Interviewer: The target is DNA-directed RNA polymerase subunit Rpo5 from Methanosarcina barkeri.

Target sequence: MTKFSLLDHESVPKHEIMPEGELKSVLSKYSIEKEQLPKIKVHDPVCKEIGAVVGDVVKITRISQTAGEAEYYRLVIE

Starting minibinder: SNHSGYDLKEIAEDVFEELFGDEGWILIRINLYPFSDENGDFLFIIYTIIDKDGERWKELVKAKLLPLQ

Predicted starting complex, target first:
Amino acid sequence: MTKFSLLDHESVPKHEIMPEGELKSVLSKYSIEKEQLPKIKVHDPVCKEIGAVVGDVVKITRISQTAGEAEYYRLVIE
Amino acid sequence: SNHSGYDLKEIAEDVFEELFGDEGWILIRINLYPFSDENGDFLFIIYTIIDKDGERWKELVKAKLLPLQ
């Protein structure tokens, strides 16, 4: 009975598959290898929801009280 | 630069705690790359961390800087 609508004031992180061109640009600019990124398992509920497969990079976007908005990345693995 | 007035290291440390404070990671290094474009002022951050299993990773964050007063 005490259910509230969460659409009103919570930022829910957005998860999306990072386009390959954008990924390549970021990694190249900072001389980072994809394999150096922190990982997420392909069977993670997030990966299933967005259709991510092994080898994809998931971009996560959050509202940040410190920085307004922050984006970070995960490599999908087995 | 367009980043005058920001304490970029403090911002990066606070962002790390906000986003990853509950991961159990050890933060080893922070590299800071400020930039600006038509959408605002940004800070690209590379955290070098060791996770709780002893594995080393690079966590990349693109942070949008809040306007200064």
């Amino acid at each position: 009975m005490t259910k509230f609508s969460l659409l009103d004031h919570e930022s829910v992180p957005k998860h999306e598959i990072m386009p390959e061109g954008e990924l390549k640009s970021v990694l190249s600019k900072y001389s980072i290898e994809k394999e150096q990124l922190p990982k997420i398992k392909v069977h993670d509920p997030v990966c299933k929801e967005i259709g991510a497969v092994v080898g994809d990079v998931v971009k996560i976007t959050r509202i940040s009280q410190t920085a307004g908005e922050a984006e970070y990345y995960r490599l999908v693995i087995e | 630069s367009n980043h005058s007035g920001y304490d970029l290291k403090e911002i990066a440390e606070d962002v790390f705690e906000e986003l990853f404070g509950d991961e159990g990671w050890i933060l080893i290094r922070i590299n800071l790359y400020p930039f600006s474009d038509e959408n605002g002022d940004f800070l690209f951050i590379i955290y070098t961390i060791i996770d709780k299993d002893g594995e080393r990773w690079k966590e990349l964050v693109k942070a949008k800087l809040l306007p200064l007063q």

Designer: Every structure here, like every gain, loss or tie, is computed rather than measured.

Interviewer: Is the D14L, L19Y variant predicted to be a poorer binder than the start?

Designer: Yes, poorer, so the start remains the working design. In the binder's helix, L14 still touches target T66, while Y19 keeps leucine's partners and adds a hydrogen bond to the target's R62 backbone. These contacts don't explain the decline.

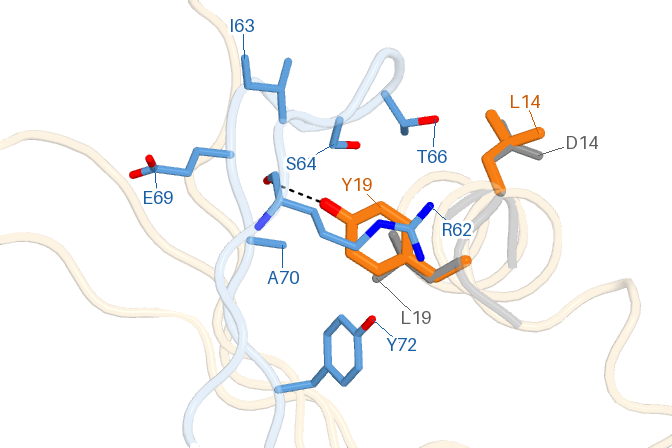
D14L and L19Y near target R62, T66 and Y72, with old side chains gray, new ones orange and target residues blue. Dashes in these pictures mark polar contacts in a single prediction; a bond that most other predictions lack is treated as absent in the text.

Interviewer: Rate W57I with K64H: helps, hurts or neutral?

Designer: Hurts, by prediction. Both sit in the binder's third strand. Tryptophan covers target P38 and K39, whereas the smaller isoleucine reaches only P38. H64 keeps the backbone hydrogen bond to target E69. Reduced coverage may contribute, but neither edit is isolated.

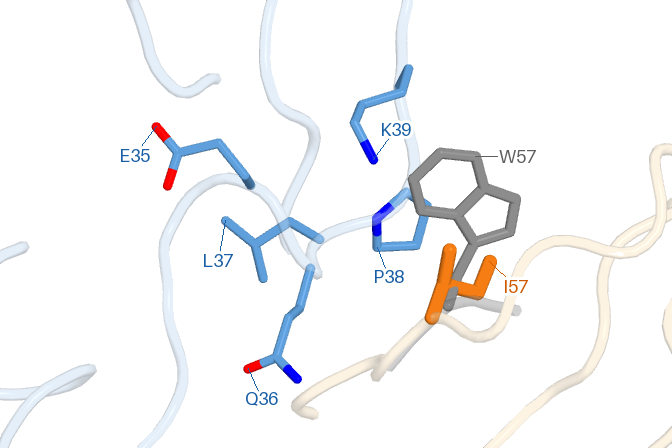
W57I beside target P38 and K39.

Interviewer: Tag the I11S, V15N variant: better, worse or tie?

Designer: Computed as worse. Helix position 11 only grazes target T66 either way. Binder V15 rests against that threonine, and asparagine hydrogen-bonds to it instead. Two polar replacements may cost nonpolar packing or helix stability.

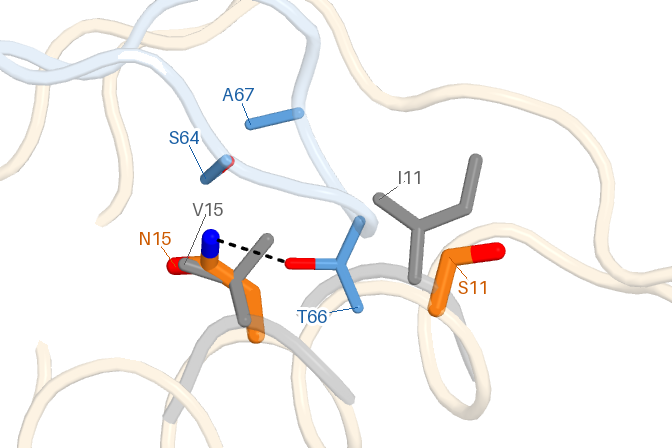
I11S and V15N near target S64, T66 and A67.

Interviewer: Does the W57D, E59D variant retain less predicted affinity?

Designer: Yes, far less. Beforehand, W57 lies against target P38 and K39, and E59 touches target Y72 and forms a salt bridge with R74. Afterwards the binder cannot be placed reliably. Aspartate is short and a poor strand former, which may undermine the third strand.

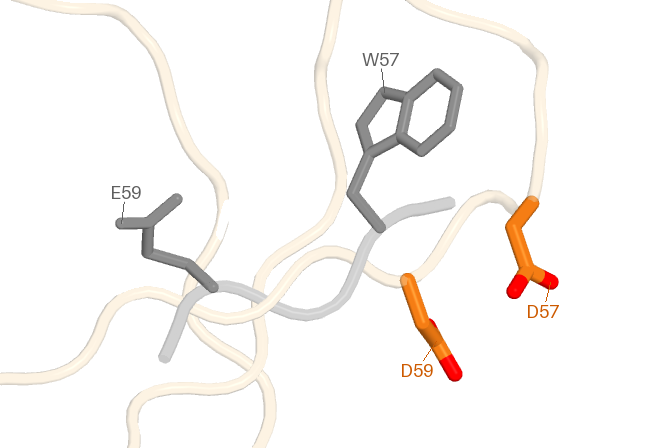
W57D and E59D, with the old binder laid onto the new pose and no target residue close enough to draw.

Interviewer: Is I46L with K58L expected to enhance or reduce affinity?

Designer: Expected to do neither, and tied edits aren't carried forward. Second-strand position 46 keeps target I32 but loses Y30. Third-strand position 58 loses target I32 while keeping its packing and backbone bond with Q36. That trimming appears tolerable.

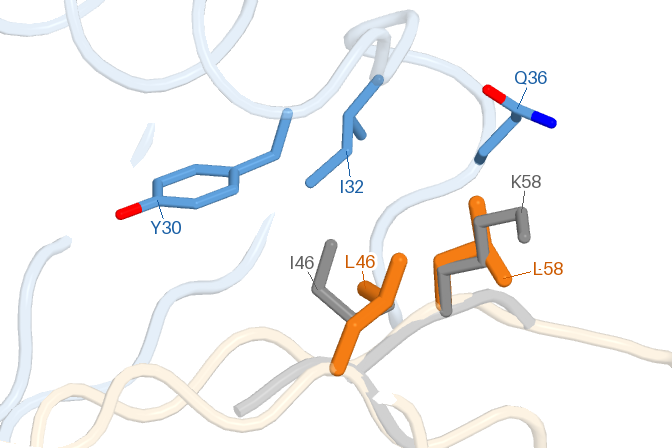
I46L and K58L beside target Y30, I32 and Q36.

Interviewer: Suppose E18L and K58H go in. What happens to binding?

Designer: Predicted binding drops sharply. From the helix, E18 hydrogen-bonds to the target loop at S64 and T66, and to the backbone of Q65 and T66. Leucine's side chain cannot, and merely touches S64. H58 preserves lysine's contacts, so the lost network is the likelier cause.

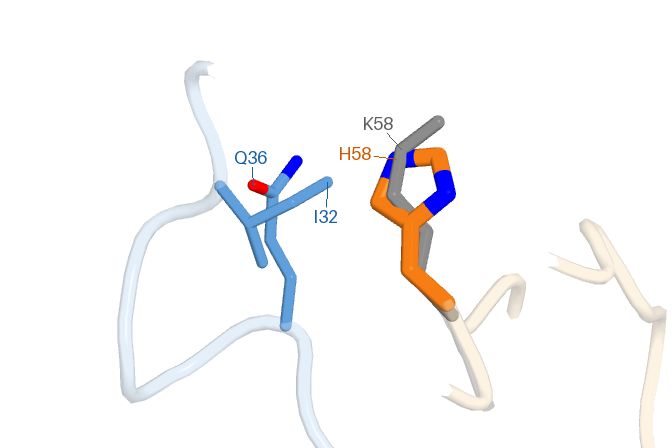
K58H beside target I32 and Q36.

Interviewer: Is the W57E, L60V variant modelled as a poorer binder?

Designer: No, an equivalent one. On the third strand, E57 gives up target P38 but touches L37 and forms a salt bridge with K39. The shorter V60 keeps target Y73 and loses I32 and L37. The charge pair may offset the lost packing.

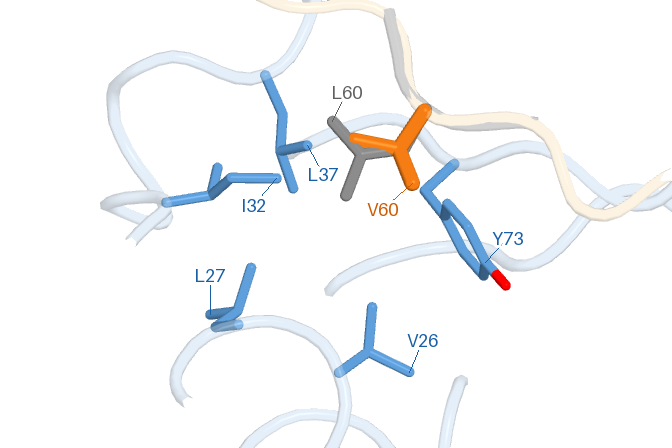
L60V near target I32, L37 and Y73.

Interviewer: How does W57F with K62Y rate?

Designer: Neutral in the prediction. F57 keeps an aromatic ring against target P38 and K39 and adds L37. Farther along the strand, Y62 shifts its side-chain contact from target E71 to Y73, while its backbone still bonds to E71. The strand pairing seems undisturbed.

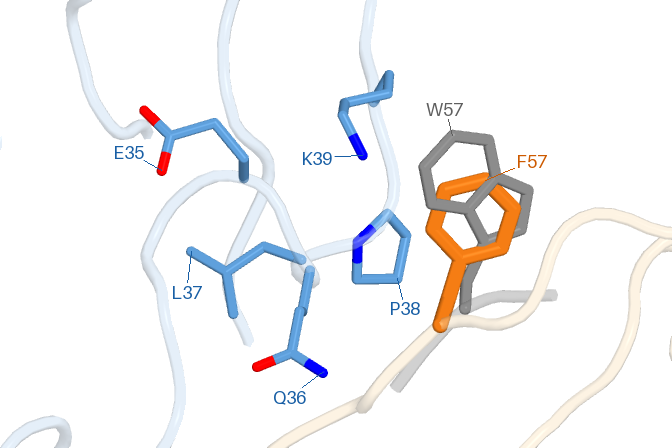
W57F beside target L37, P38 and K39.

Interviewer: Better, worse or tie for E18H with L19W?

Designer: Predicted to be far worse. H18 leaves the target's S64 to T66 loop for L6 and D8, and W19 keeps target R62 but loses Y72. Other binder residues now meet target K3, suggesting that the helix sits differently.

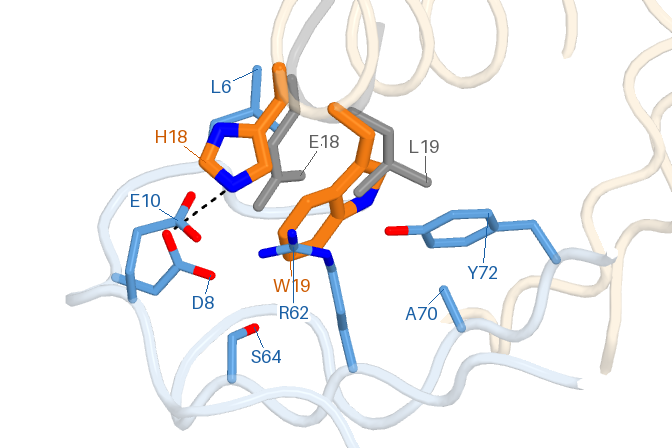
E18H and L19W with target L6, D8, R62 and Y72.

Interviewer: Does the E59W, K64M variant hold less computed affinity than the working design?

Designer: Yes, less. W59 spreads over target P38, Y72 and R74 but cannot form glutamate's salt bridge, and binder W57 loses target P38. M64 keeps the backbone bond to target E69. Extra bulk seems a poor substitute for a charge opposite that arginine.

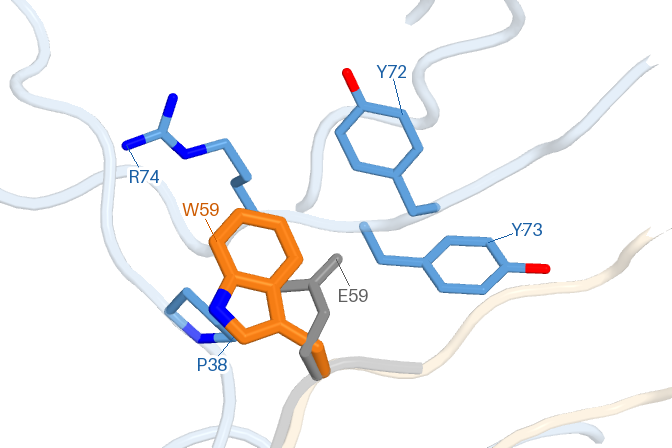
E59W beside target P38, Y72 and R74.

Interviewer: Should we expect F20I with I46M to enhance or reduce affinity?

Designer: Expect a large reduction. In the helix, F20 meets target Y72, but isoleucine finds no stable partner, and binder L19 loses that tyrosine too. M46 keeps target I32 without Y30, as leucine does in a tied variant, so suspicion falls more on F20I.

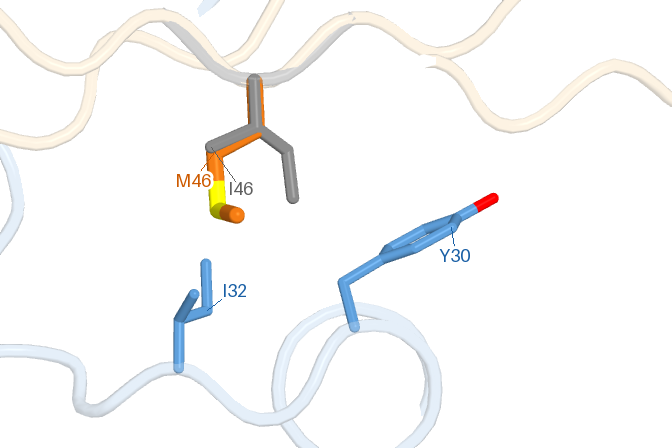
I46M beside target Y30 and I32.

Interviewer: What happens to binding with F44M?

Designer: Predicted binding rises slightly, and this becomes the working design. Second-strand F44 touches V26 and Y30 on a target helix, while methionine touches only Y30. A flexible chain may fit more comfortably there, though the contacts show no gain.

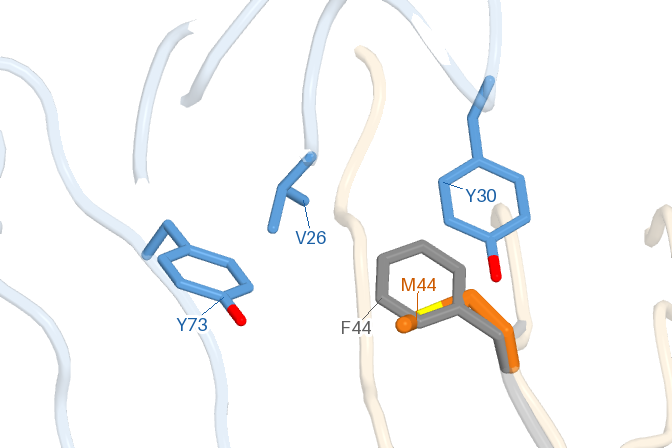
F44M near target V26, Y30 and Y73.

Interviewer: Is the I46F, K62Y variant predicted to bind more poorly?

Designer: Yes, much more poorly. F46 still reaches target Y30 and I32, but binder Y33 loses the former and binder L60 the latter. Y62 keeps its contacts with target E71 and also appears in an earlier tie, so I suspect the ring at 46 crowds its neighbours.

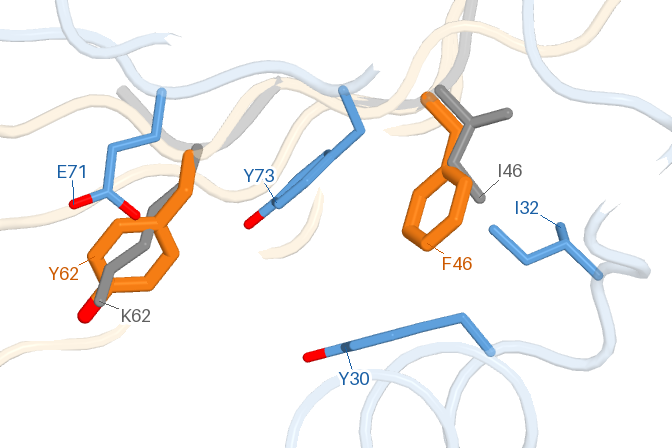
I46F and K62Y with target Y30, I32, E71 and Y73.

Interviewer: Does Y33L with K58E help, hurt or neither?

Designer: Neither, as modelled. First-strand L33 lies against target Y30 as tyrosine does. E58 keeps the packing and backbone bond with target Q36 despite the reversed charge, suggesting that lysine's positive charge contributes little.

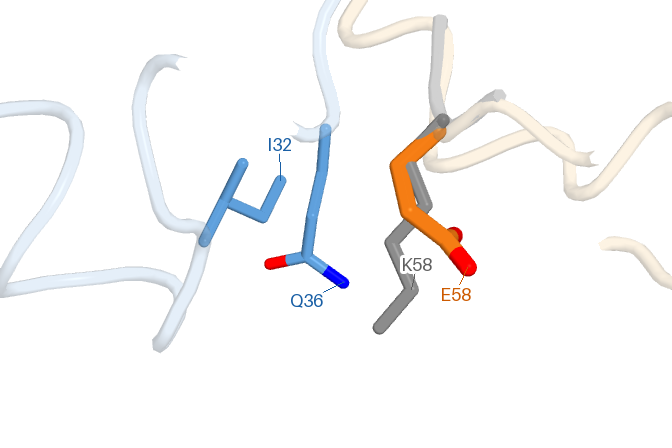
K58E beside target I32 and Q36.

Interviewer: Which tag fits W57L with K58I: better, worse or tie?

Designer: Slightly better by prediction, so both join M44 in the working design. L57 keeps target P38 and trades K39 for Q36. I58 retains the Q36 contacts and adds target I32. Isoleucine favors strands and suits that nonpolar neighbour, which may account for the gain.

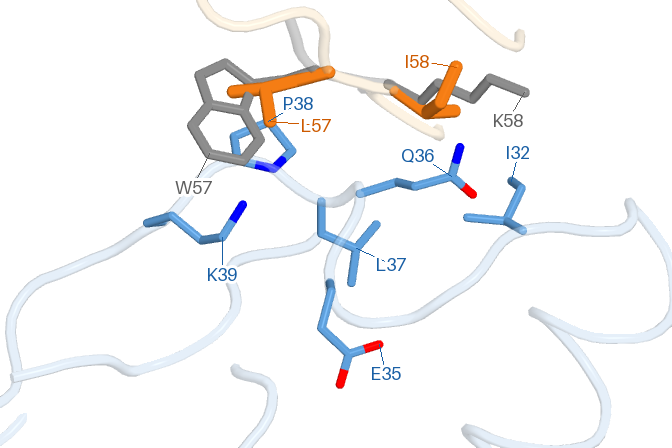
W57L and K58I near target I32, Q36, P38 and K39.

Interviewer: Does the I58K variant retain less predicted affinity?

Designer: Yes, far less, so isoleucine stays. I58 contacts target I32 and Q36, whereas with lysine no dependable arrangement emerges. Lysine is tolerated next to binder W57, so the side chain at 58 seems to matter more once 57 is leucine.

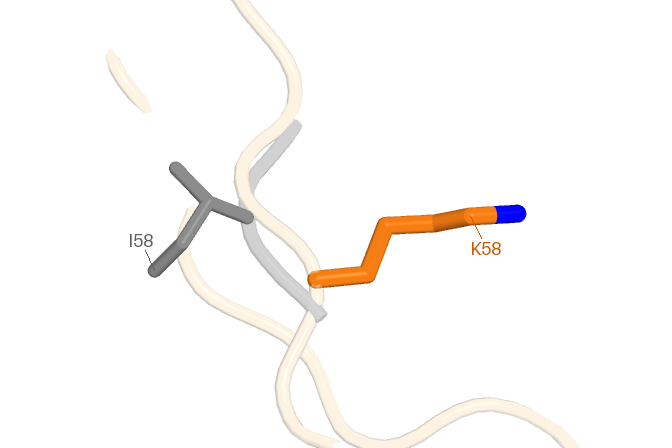
I58K, with the old binder laid onto the new pose and no target residue close enough to draw.

Interviewer: Is W25Y with I46V expected to enhance or reduce affinity?

Designer: Expected to enhance it, and both enter the working design. In a binder loop, W25 leans on target P38, while tyrosine only brushes P38 and R74. V46 keeps target I32 and releases Y30. Smaller side chains might relieve crowding, but the contacts offer no clear explanation.

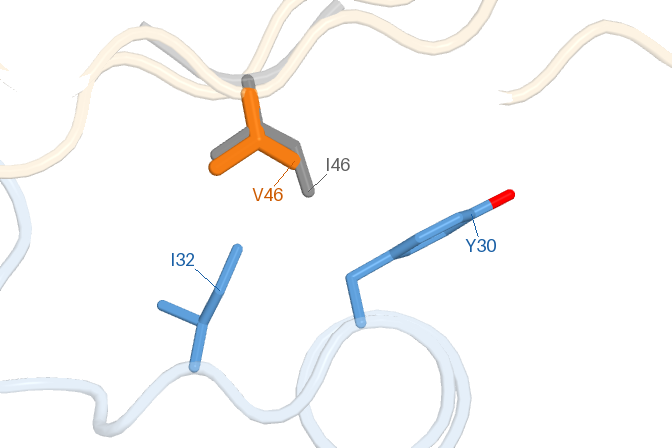
I46V beside target Y30 and I32.

Interviewer: If E18T and L19W go in, what happens to binding?

Designer: Predicted binding stays about level, so the working design stands. T18 has no lasting target contact, forfeiting glutamate's hydrogen bonds. W19 keeps target R62 and exchanges Y72 for I63 and S64. That packing may compensate, although binder D14 and V15 also lose target T66.

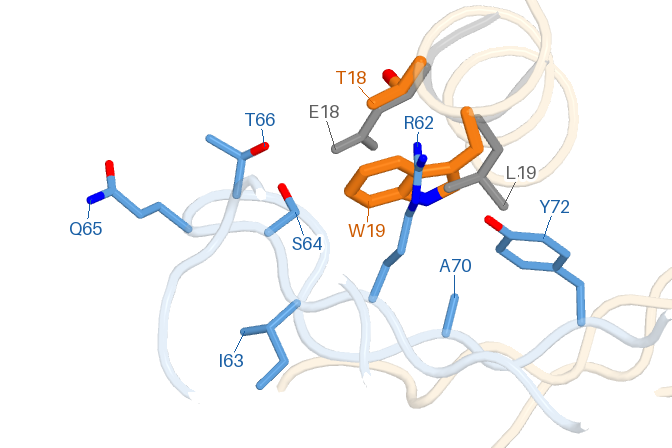
E18T and L19W near target R62, I63, S64 and T66.

Interviewer: Which design ranks highest overall?

Designer: The one carrying W25Y, F44M, I46V, W57L and K58I. It ranks far above the start, and its predicted interface is confident.

Its sequence: SNHSGYDLKEIAEDVFEELFGDEGYILIRINLYPFSDENGDFLMIVYTIIDKDGERLIELVKAKLLPLQ

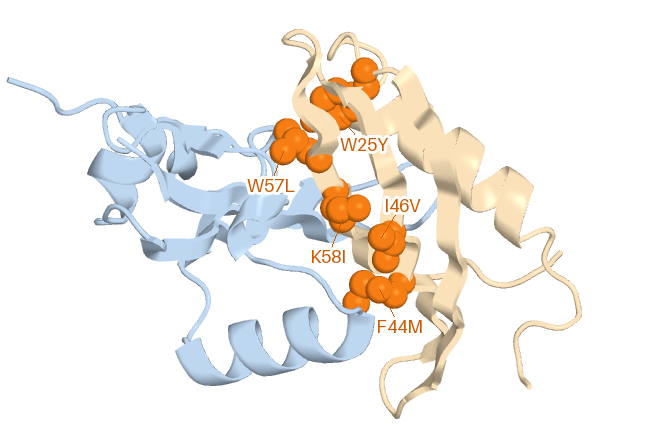
The whole final complex, target pale blue and binder pale orange, with side chains that differ from the start as orange spheres.

Interviewer: What does this target want from a binder?

Designer: The predictions favor a strand whose backbone bonds at 58, 62 and 64 to target Q36, E71 and E69. Along it, they favor leucine at 57 against target P38, isoleucine at 58 against I32, glutamate at 59 opposite R74, and a nonpolar residue at 60 against Y73. Facing target Y30 and I32, they prefer moderate nonpolar side chains, methionine at 44 and valine at 46, with tyrosine or leucine at 33.

In the binder's helix, they favor V15 against target T66, L19 and F20 against target Y72, and E18 bonding to the target loop, though threonine there ties when paired with W19.

They disfavor lysine at binder position 58 beside L57. Judging from paired edits, they also discourage aspartates at 57 and 59, bulky rings at 46 or 59, polar residues at 11 and 15, leucine or histidine at 18, and losing the ring at 20. Added contacts alone are an unreliable guide to predicted binding.